Side-chain changes in an antibody Fv directed at a winged helix-turn-helix protein

The target was a winged helix-turn-helix domain-containing protein from Halobacteriales.

Target sequence: MSERQPAEWMCNLDERIMELLKREGWATARHIERTMRMNASKGRSYERLRMLTYAGLVAPIFEDSTMYELTREGQMYLAGELDAQHQPRPNPQAV

Starting Fv, numbered sequentially along each chain: VH: EVQLVQSGAEVKKPGESLRISCKGSGYVSFRIILTWVRQMPGKGLEWMGRIYLDSSNTNYSPSFQGHVTISADKSISTAYLQWSSLKASDTAMYYCARIVGIKSQILAYWGQGTLVTVSS VL: DIQMTQSPSSLSASVGDRVTITCRASQSVGEDLNWYQQKPGKAPKLLIYAADDLASGVPSRFSGSGSGTDFTLTISSLQPEDFATYYCQQGDSSYPITFGQGTKVEIK

Backbone model:
């Protein structure tokens, strides 16, 4: 298995969110808060979902949806097949 | 945005074969699941089966197992519904839809429908 | 297989009425219950997913509730564009997907 290649803006919660999405197919910030063993408030989880969306690693299932799914790029990242280090840093204030 | 475009309406005679298509675009998900739904004139929605584009794995409704074939060509993001020998009772509207979710499945995006008319 | 039974099969209502449609599963589906709206000549449209979550662009007059076997779709104040047929659908991937038989909402 290839090792993942994270970018500096990414944190451990981002990894857990994408793993949850791969396993369950969708998630919301509320679902993440309820199920994660780490401290992942709804607000923090939503911010990470937005960061991951801007980076193209996850996406809402509909425009303006609270439900997110894993993108092809997100699966490639988890598999060590995508280098997130050399992508532009998402701007959280823009989102 | 995700769009599903189905092939055009068909008028056929009993005993003829037919394959209709559903082409998707705008997919961002790592897994694409497409499904077919029948609606007979004046009737409700009936689930026919689904196909996982990445594996070609297919699940059929028991009511349709052995009566239709669901297949896909993932290189062009297209699913197919096929009959080897049409019957008049196959006259219906056929929808394709995109399933979201793995354990809890939602028909989130729908094609415009393909009307199939089978008459002598 | 999981049978989905909707009630009523049809109803007549006036603009402004509160409308309630029920859906009963033959065994528990947890919260894996979705609602669709279909207008004549159009494809169905996702309305509510996971029992009580509104799909994008769905007006707040629509709400869903329930879990297990008994589910409800409510339209708090019926509008002219809400005259349609409504379907529930269970989505537990361990079973074949099934729909309720539909509820036609007609203008009175």
């Amino acid at each position: 298995m290839s090792e993942r290649q994270p970018a500096e803006w990414m944190c451990n919660l981002d990894e857990r969110i994408m793993e949850l999405l791969k396993r369950e197919g969708w998630a919301t910030a509320r679902h993440i808060e309820r199920t994660m063993r780490m401290n992942a408030s709804k607000g923090r989880s939503y911010e990470r979902l937005r960061m991951l969306t801007y980076a193209g690693l996850v996406a809402p299932i509909f425009e303006d949806s609270t439900m997110y799914e894993l993108t092809r790029e997100g699966q490639m990242y988890l598999a060590g097949e995508l280098d997130a280090q050399h992508q532009p840093r998402p701007n959280p204030q823009a989102v | 945005e995700v769009q599903l475009v189905q092939s055009g309406a068909e008028v056929k005679k009993p005993g003829e074969s037919l394959r209709i298509s559903c082409k998707g675009s705008g997919y961002v998900s790592f897994r694409i699941i497409l499904t077919w739904v029948r609606q007979m004139p004046g009737k409700g929605l009936e689930w026919m089966g689904r196909i996982y584009l990445d594996s070609s794995n297919t699940n059929y409704s028991p009511s349709f197992q052995g009566h239709v074939t669901i297949s896909a060509d993932k290189s062009i993001s297209t699913a197919y519904l096929q009959w080897s020998s049409l019957k008049a009772s196959d006259t219906a509207m056929y929808y394709c839809a995109r399933i979201v979710g793995i354990k809890s499945q939602i028909l989130a995006y729908w094609g415009q429908g393909t009307l199939v008319t089978v008459s002598s | 297989d999981i049978q989905m039974t909707q009630s009523p099969s049809s109803l007549s209502a006036s603009v402004g009425d509160r409308v309630t449609i029920t859906c009963r599963a033959s065994q528990s589906v947890g919260e894996d219950l979705n609602w669709y709206q279909q207008k004549p000549g159009k494809a169905p449209k996702l309305l509510i997913y996971a029992a009580d979550d509104l799909a994008s662009g769905v007006p707040s007059r629509f709400s869903g509730s329930g879990s297990g076997t008994d589910f409800t779709l409510t339209i708090s104040s019926l509008q002219p564009e809400d005259f349609a047929t409504y379907y529930c659908q269970q989505g537990d991937s361990s079973y074949p997907i099934t729909f309720g038989q539909g509820t036609k909402v007609e203008i009175k």

All structures and effects on binding described here were predicted by computation, not measured.

(1) The first variant carried heavy S29N, in CDR-H1, where serine had only grazed target Glu69 to Arg72. Predicted binding was reduced, and the starting design remained the incumbent. Heavy Asn29 hydrogen-bonded to target Glu69, but heavy Val28 lost its backbone hydrogen bond with target Arg72 and its packing against Thr71. That disturbance may have cost more than the new bond supplied.

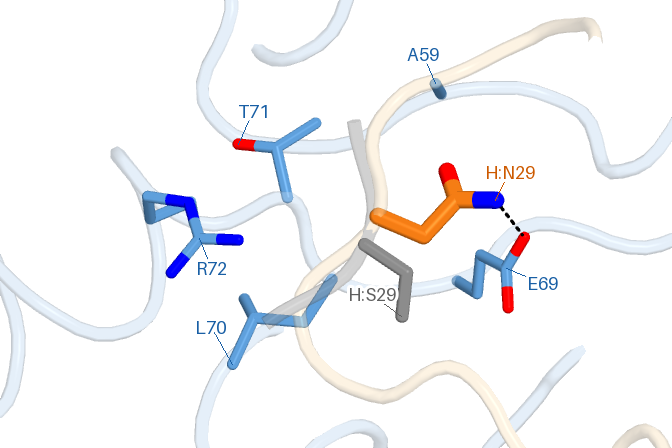
Heavy S29N near target Glu69, Thr71 and Arg72, with the old side chain gray, the new one orange and target residues blue. Each close-up shows one of several predicted models, with close polar atoms joined by dashes; only those that persist from model to model count as bonds in the text.

(2) Heavy S29V/G101S changed the same serine and a CDR-H3 glycine that lay loosely against target Gly25 and Trp26. The variant came out behind in the prediction. Heavy Val29 rested on target Glu69 and heavy Ser101 hydrogen-bonded to target Trp26, but their neighbours lost packing against target Thr71, Lys22 and Glu24. Either larger side chain could have displaced its loop.

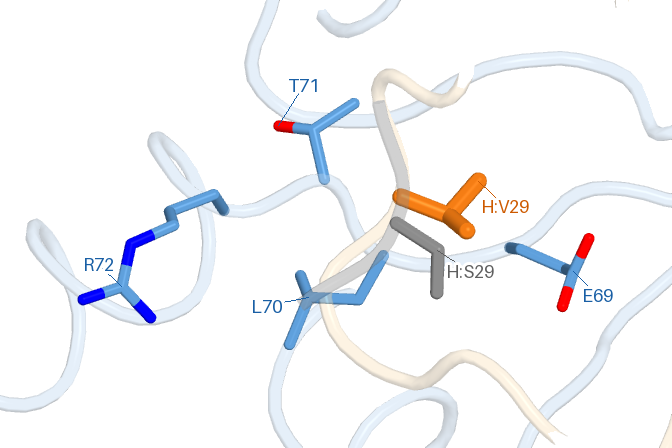
Heavy S29V with target Glu69, Leu70, Thr71 and Arg72.

(3) In heavy V28K/light S93G, the valine had packed against target Thr71 and shared a backbone hydrogen bond with Arg72, while the CDR-L3 serine had no lasting target contact. The modelled interface improved, and both changes were carried forward. Heavy Lys28 kept the backbone bond and lay against target Ala59; light Gly93 stayed out of contact. In CDR-H3, heavy Lys103 gained a salt bridge with target Glu24, and heavy Val100 and Ile106 met target Trp26. These distant gains suggested a reseating of the Fv, attributable to neither change alone.

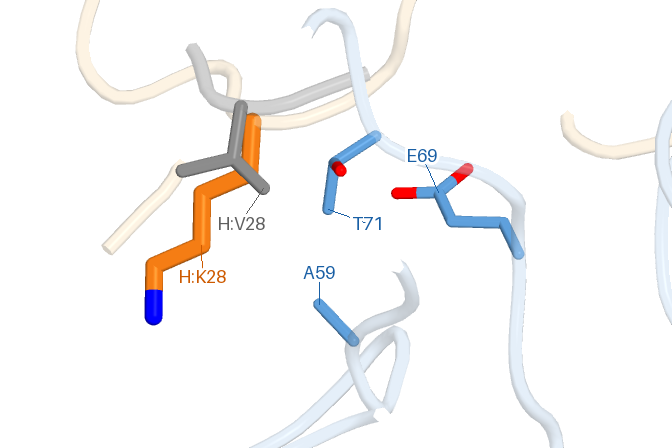
Heavy V28K with target Ala59, Glu69 and Thr71.

(4) Heavy S29N/I102L replaced the serine, now resting on target Glu69, and a CDR-H3 isoleucine that covered target Glu24 and Gly25 and made a backbone hydrogen bond with Glu24. Predicted binding was greatly reduced. Heavy Asn29 again bonded to target Glu69, but heavy Leu102 only skimmed the surface, and the salt bridge from heavy Lys103 disappeared. Leucine's different branching may have loosened CDR-H3, although the asparagine had already been unfavourable alone.

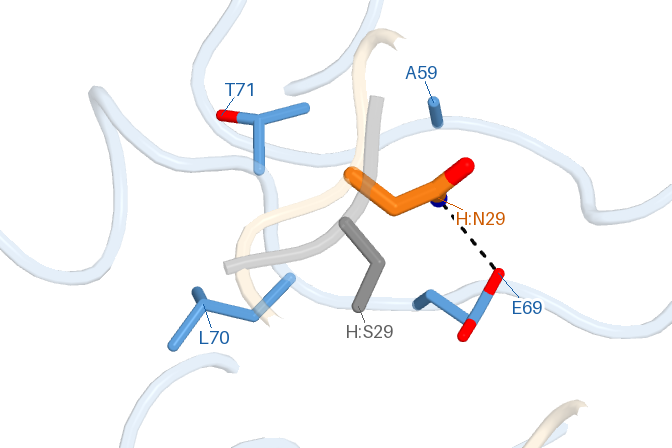
Heavy S29N with target Ala59, Glu69, Leu70 and Thr71.

(5) Heavy G101K put a long, charged side chain where glycine had brushed target Glu24, Gly25 and Trp26. It was predicted to be strongly deleterious. The complex could not be modelled reliably, so no new contacts could be assigned. Lysine may have lacked room, or the loop may have needed glycine's flexibility.

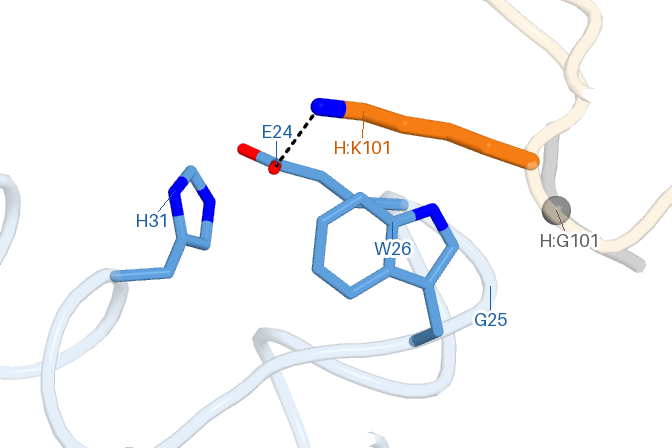
Heavy G101K with target Glu24, Gly25, Trp26 and His31.

(6) Heavy S29T/I106R altered the serine beside target Glu69 and a CDR-H3 isoleucine packed against target Trp26 and Met67. This variant was expected to be a much weaker binder, and its placement on the target was uncertain. A charge forced onto a hydrophobic patch was a plausible cause, though threonine may have contributed.

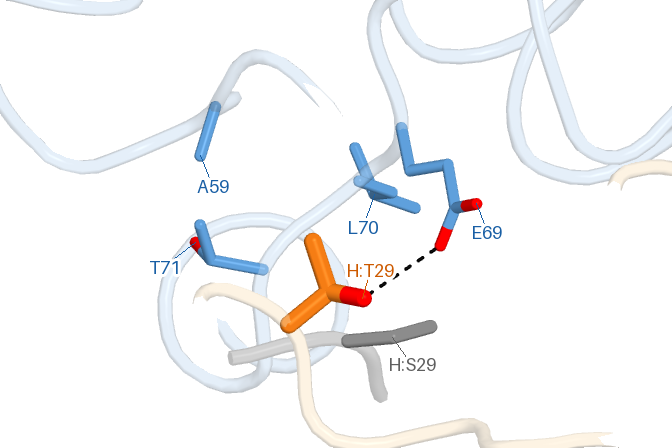
Heavy S29T with target Ala59, Glu69, Leu70 and Thr71.

(7) Light Y49V shortened a framework residue that had touched target Trp26 and Met67 and hydrogen-bonded to Thr66. Predicted binding improved, making this variant the incumbent. Valine kept both hydrophobic contacts but gave up the hydrogen bond, and some heavy-chain contacts lapsed. Meanwhile light Asp52 gained a salt bridge with target Arg34, and light Asp53 and Ser56 hydrogen-bonded to target Thr28 and Ser65, respectively. Removing the bulky ring probably let CDR-L2 settle closer.

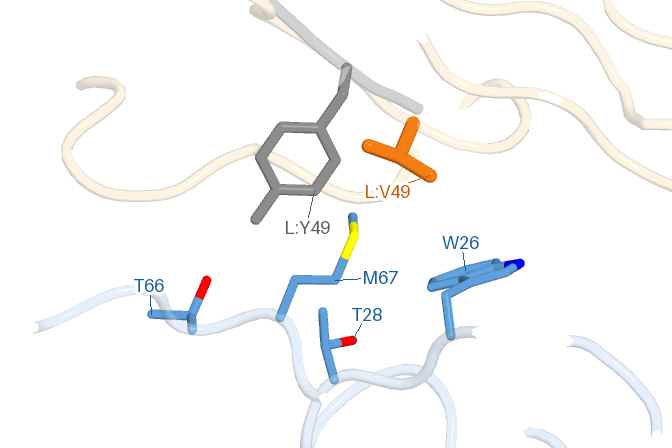
Light Y49V with target Trp26, Thr28, Thr66 and Met67.

(8) Heavy S29N/F30R changed adjacent CDR-H1 residues, the serine on target Glu69 and a phenylalanine against target Arg72 and Gln75. The pair came out ahead in the prediction and was retained. Heavy Arg30 formed a salt bridge with target Glu69, while heavy Asn29 made a backbone hydrogen bond with target Arg72 and packed against Glu73. Heavy Lys28 left target Ala59. The loop appeared to have shifted to pair opposite charges, giving asparagine a different setting from that in variants 1 and 4. Arginine was not tested alone.

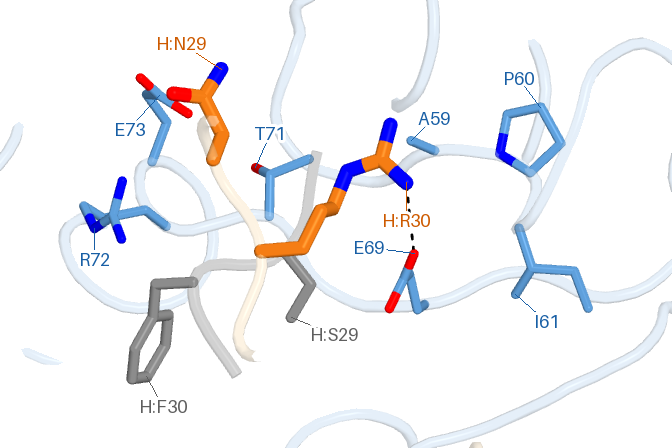
Heavy S29N/F30R with target residues including Glu69, Arg72 and Glu73.

(9) Heavy I102T placed a polar residue where isoleucine had covered target Glu24 and Gly25. Predicted binding was essentially unchanged, and the incumbent stood. Threonine kept the backbone bond and packing with target Glu24 and added hydrogen bonds to the backbone of target Arg23 and Glu24. Being β-branched like isoleucine, it may have fitted similarly while trading nonpolar contact for polar.

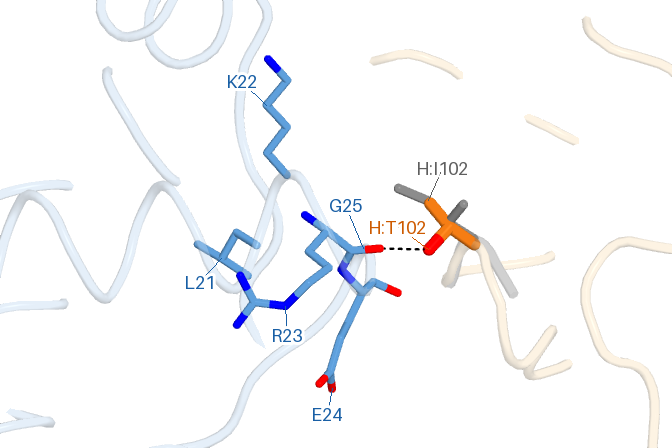
Heavy I102T with target Leu21 to Gly25.

(10) Light A50Q/A55Y enlarged two CDR-L2 alanines, the first against target Trp26 and the second scarcely reaching target Thr66. The modelled interface deteriorated sharply. Light Gln50 still met target Trp26 and light Tyr55 reached target Phe62 and Met67, while light Ser56 lost its bond to target Ser65. These contacts did not explain so large an effect, although crowding was possible.

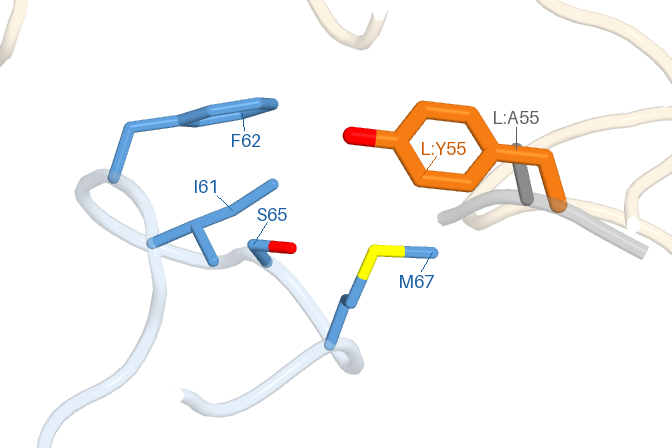
Light A55Y with target Ile61, Phe62, Ser65 and Met67.

(11) Heavy Y109N/light D52N replaced a CDR-H3 tyrosine lying on target Ile61 and Phe62 and an aspartate salt-bridged to target Arg30 and Arg34. The combination was predicted to be deleterious. Heavy Asn109 retained only target Phe62, and light Asn52 held the arginines through hydrogen bonds alone. Lost aromatic surface, lost charge or both could have been responsible.

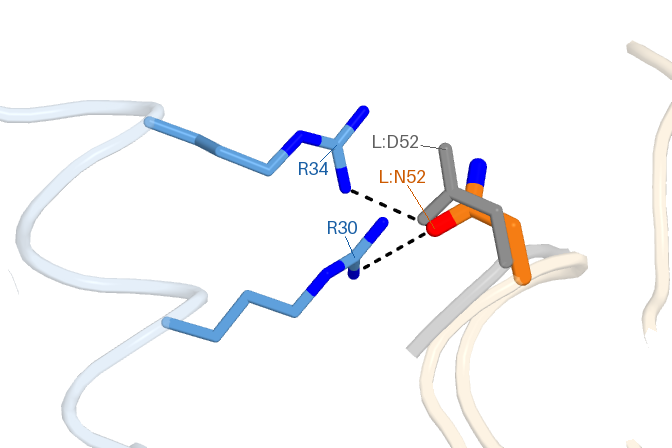
Light D52N with target Arg30 and Arg34.

(12) Heavy K103R/light D52Y changed the same aspartate and a lysine by then only marginally touching target Glu24. The prediction was about neutral, and neither change was kept. Heavy Arg103 formed a salt bridge with target Glu24. Light Tyr52 lay against target Arg34 and bonded to Arg30 through its own backbone. These gains may have offset the aspartate's lost salt bridges.

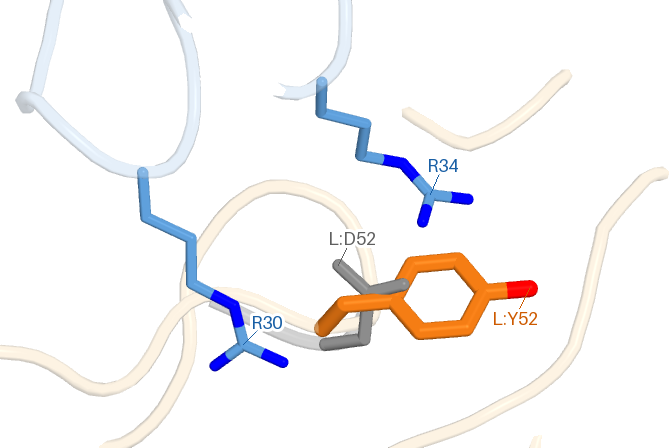
Light D52Y with target Arg30 and Arg34.

(13) Light D53T exchanged a CDR-L2 aspartate that had hydrogen-bonded to target Thr28 and packed against Thr28 and Arg30. The variant fell far behind in the prediction. Threonine merely grazed target Arg30, and the links from light Asp52 to target Arg34 and from light Ser56 to target Ser65 were lost too. The aspartate therefore seemed to position the whole loop.

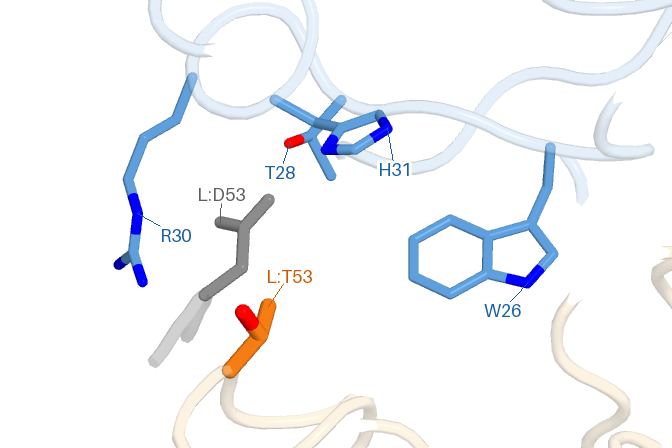
Light D53T with target Trp26, Thr28, Arg30 and His31.

(14) Heavy I102L/light D53L revisited the isoleucine on target Glu24 and Gly25 and the aspartate on target Thr28 and Arg30. The result was expected to be a weaker binder. Heavy Leu102 held target Glu24 this time, so leucine did not invariably dislodge CDR-H3. Light Leu53 moved onto target Trp26, and the same neighbouring CDR-L2 links vanished as with threonine, again suggesting an anchoring role for aspartate.

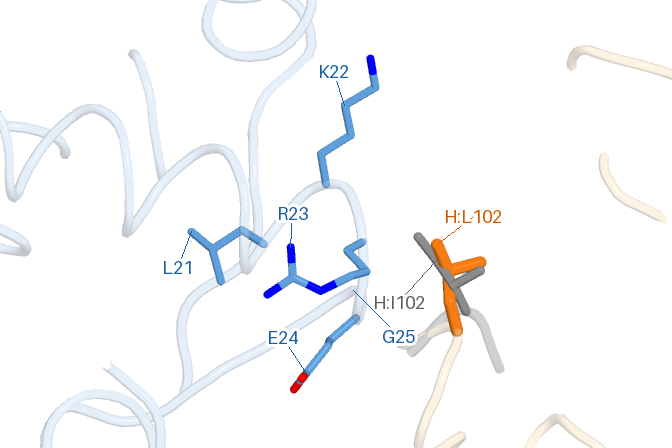
Heavy I102L with target Leu21 to Gly25.

(15) Heavy G101K/I102H changed the glycine near target Glu24 to Trp26 and the isoleucine on target Glu24 and Gly25. Predicted binding was severely reduced, and no dependable arrangement of the complex emerged. Lysine alone had done the same in variant 5, so it probably sufficed here; histidine's effect remained unknown.

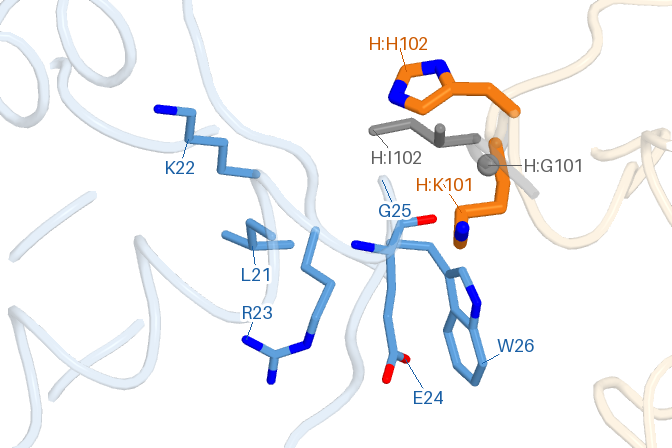
Heavy G101K/I102H laid onto the incumbent's pose, with target Leu21 to Trp26.

The best design overall was variant 8, carrying heavy V28K/S29N/F30R and light Y49V/S93G. It was predicted to bind far better than the starting Fv, and its interface was modelled with confidence.

Final sequence: VH: EVQLVQSGAEVKKPGESLRISCKGSGYKNRRIILTWVRQMPGKGLEWMGRIYLDSSNTNYSPSFQGHVTISADKSISTAYLQWSSLKASDTAMYYCARIVGIKSQILAYWGQGTLVTVSS VL: DIQMTQSPSSLSASVGDRVTITCRASQSVGEDLNWYQQKPGKAPKLLIVAADDLASGVPSRFSGSGSGTDFTLTISSLQPEDFATYYCQQGDGSYPITFGQGTKVEIK

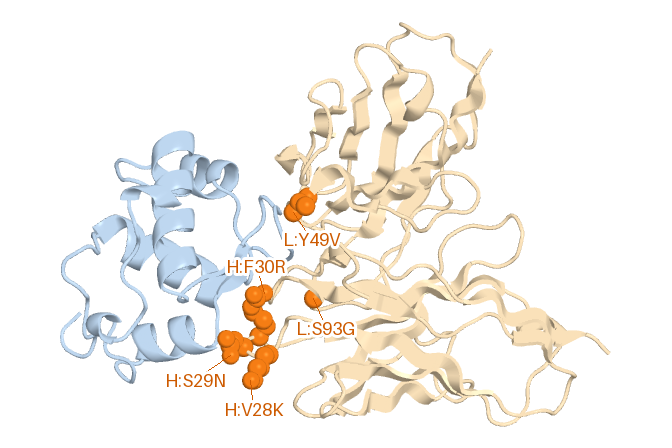
The final complex, with the target pale blue, the binder pale orange and side chains differing from the start as orange spheres.

The predictions favoured a hydrophobic centre flanked by complementary charges. Heavy Ile106 and light Val49 and Ala50 covered the patch formed by target Trp26 and Met67, while heavy Val100 and aromatic Tyr109 covered that of target Ile61 and Phe62. Heavy Arg30 and Arg98 paired with target Glu69, and light Asp52 with target Arg30 and Arg34. Hydrogen bonds ran from light Asp53 to target Thr28 and from light Ser56 to target Ser65 and Thr66, and backbone bonds joined heavy Asn29 and Ile102 to target Arg72 and Glu24.

The clearest predicted preferences were for a compact hydrophobic residue at light 49, aspartate at light 53, glycine at heavy 101 and a β-branched residue at heavy 102. They argued against lysine at heavy 101 and against heavy Asn29 without Arg30. Less certainly, because the changes came in pairs, they also disfavoured charge at heavy 106, bulk at light 50 and 55, and asparagine at heavy 109 and light 52.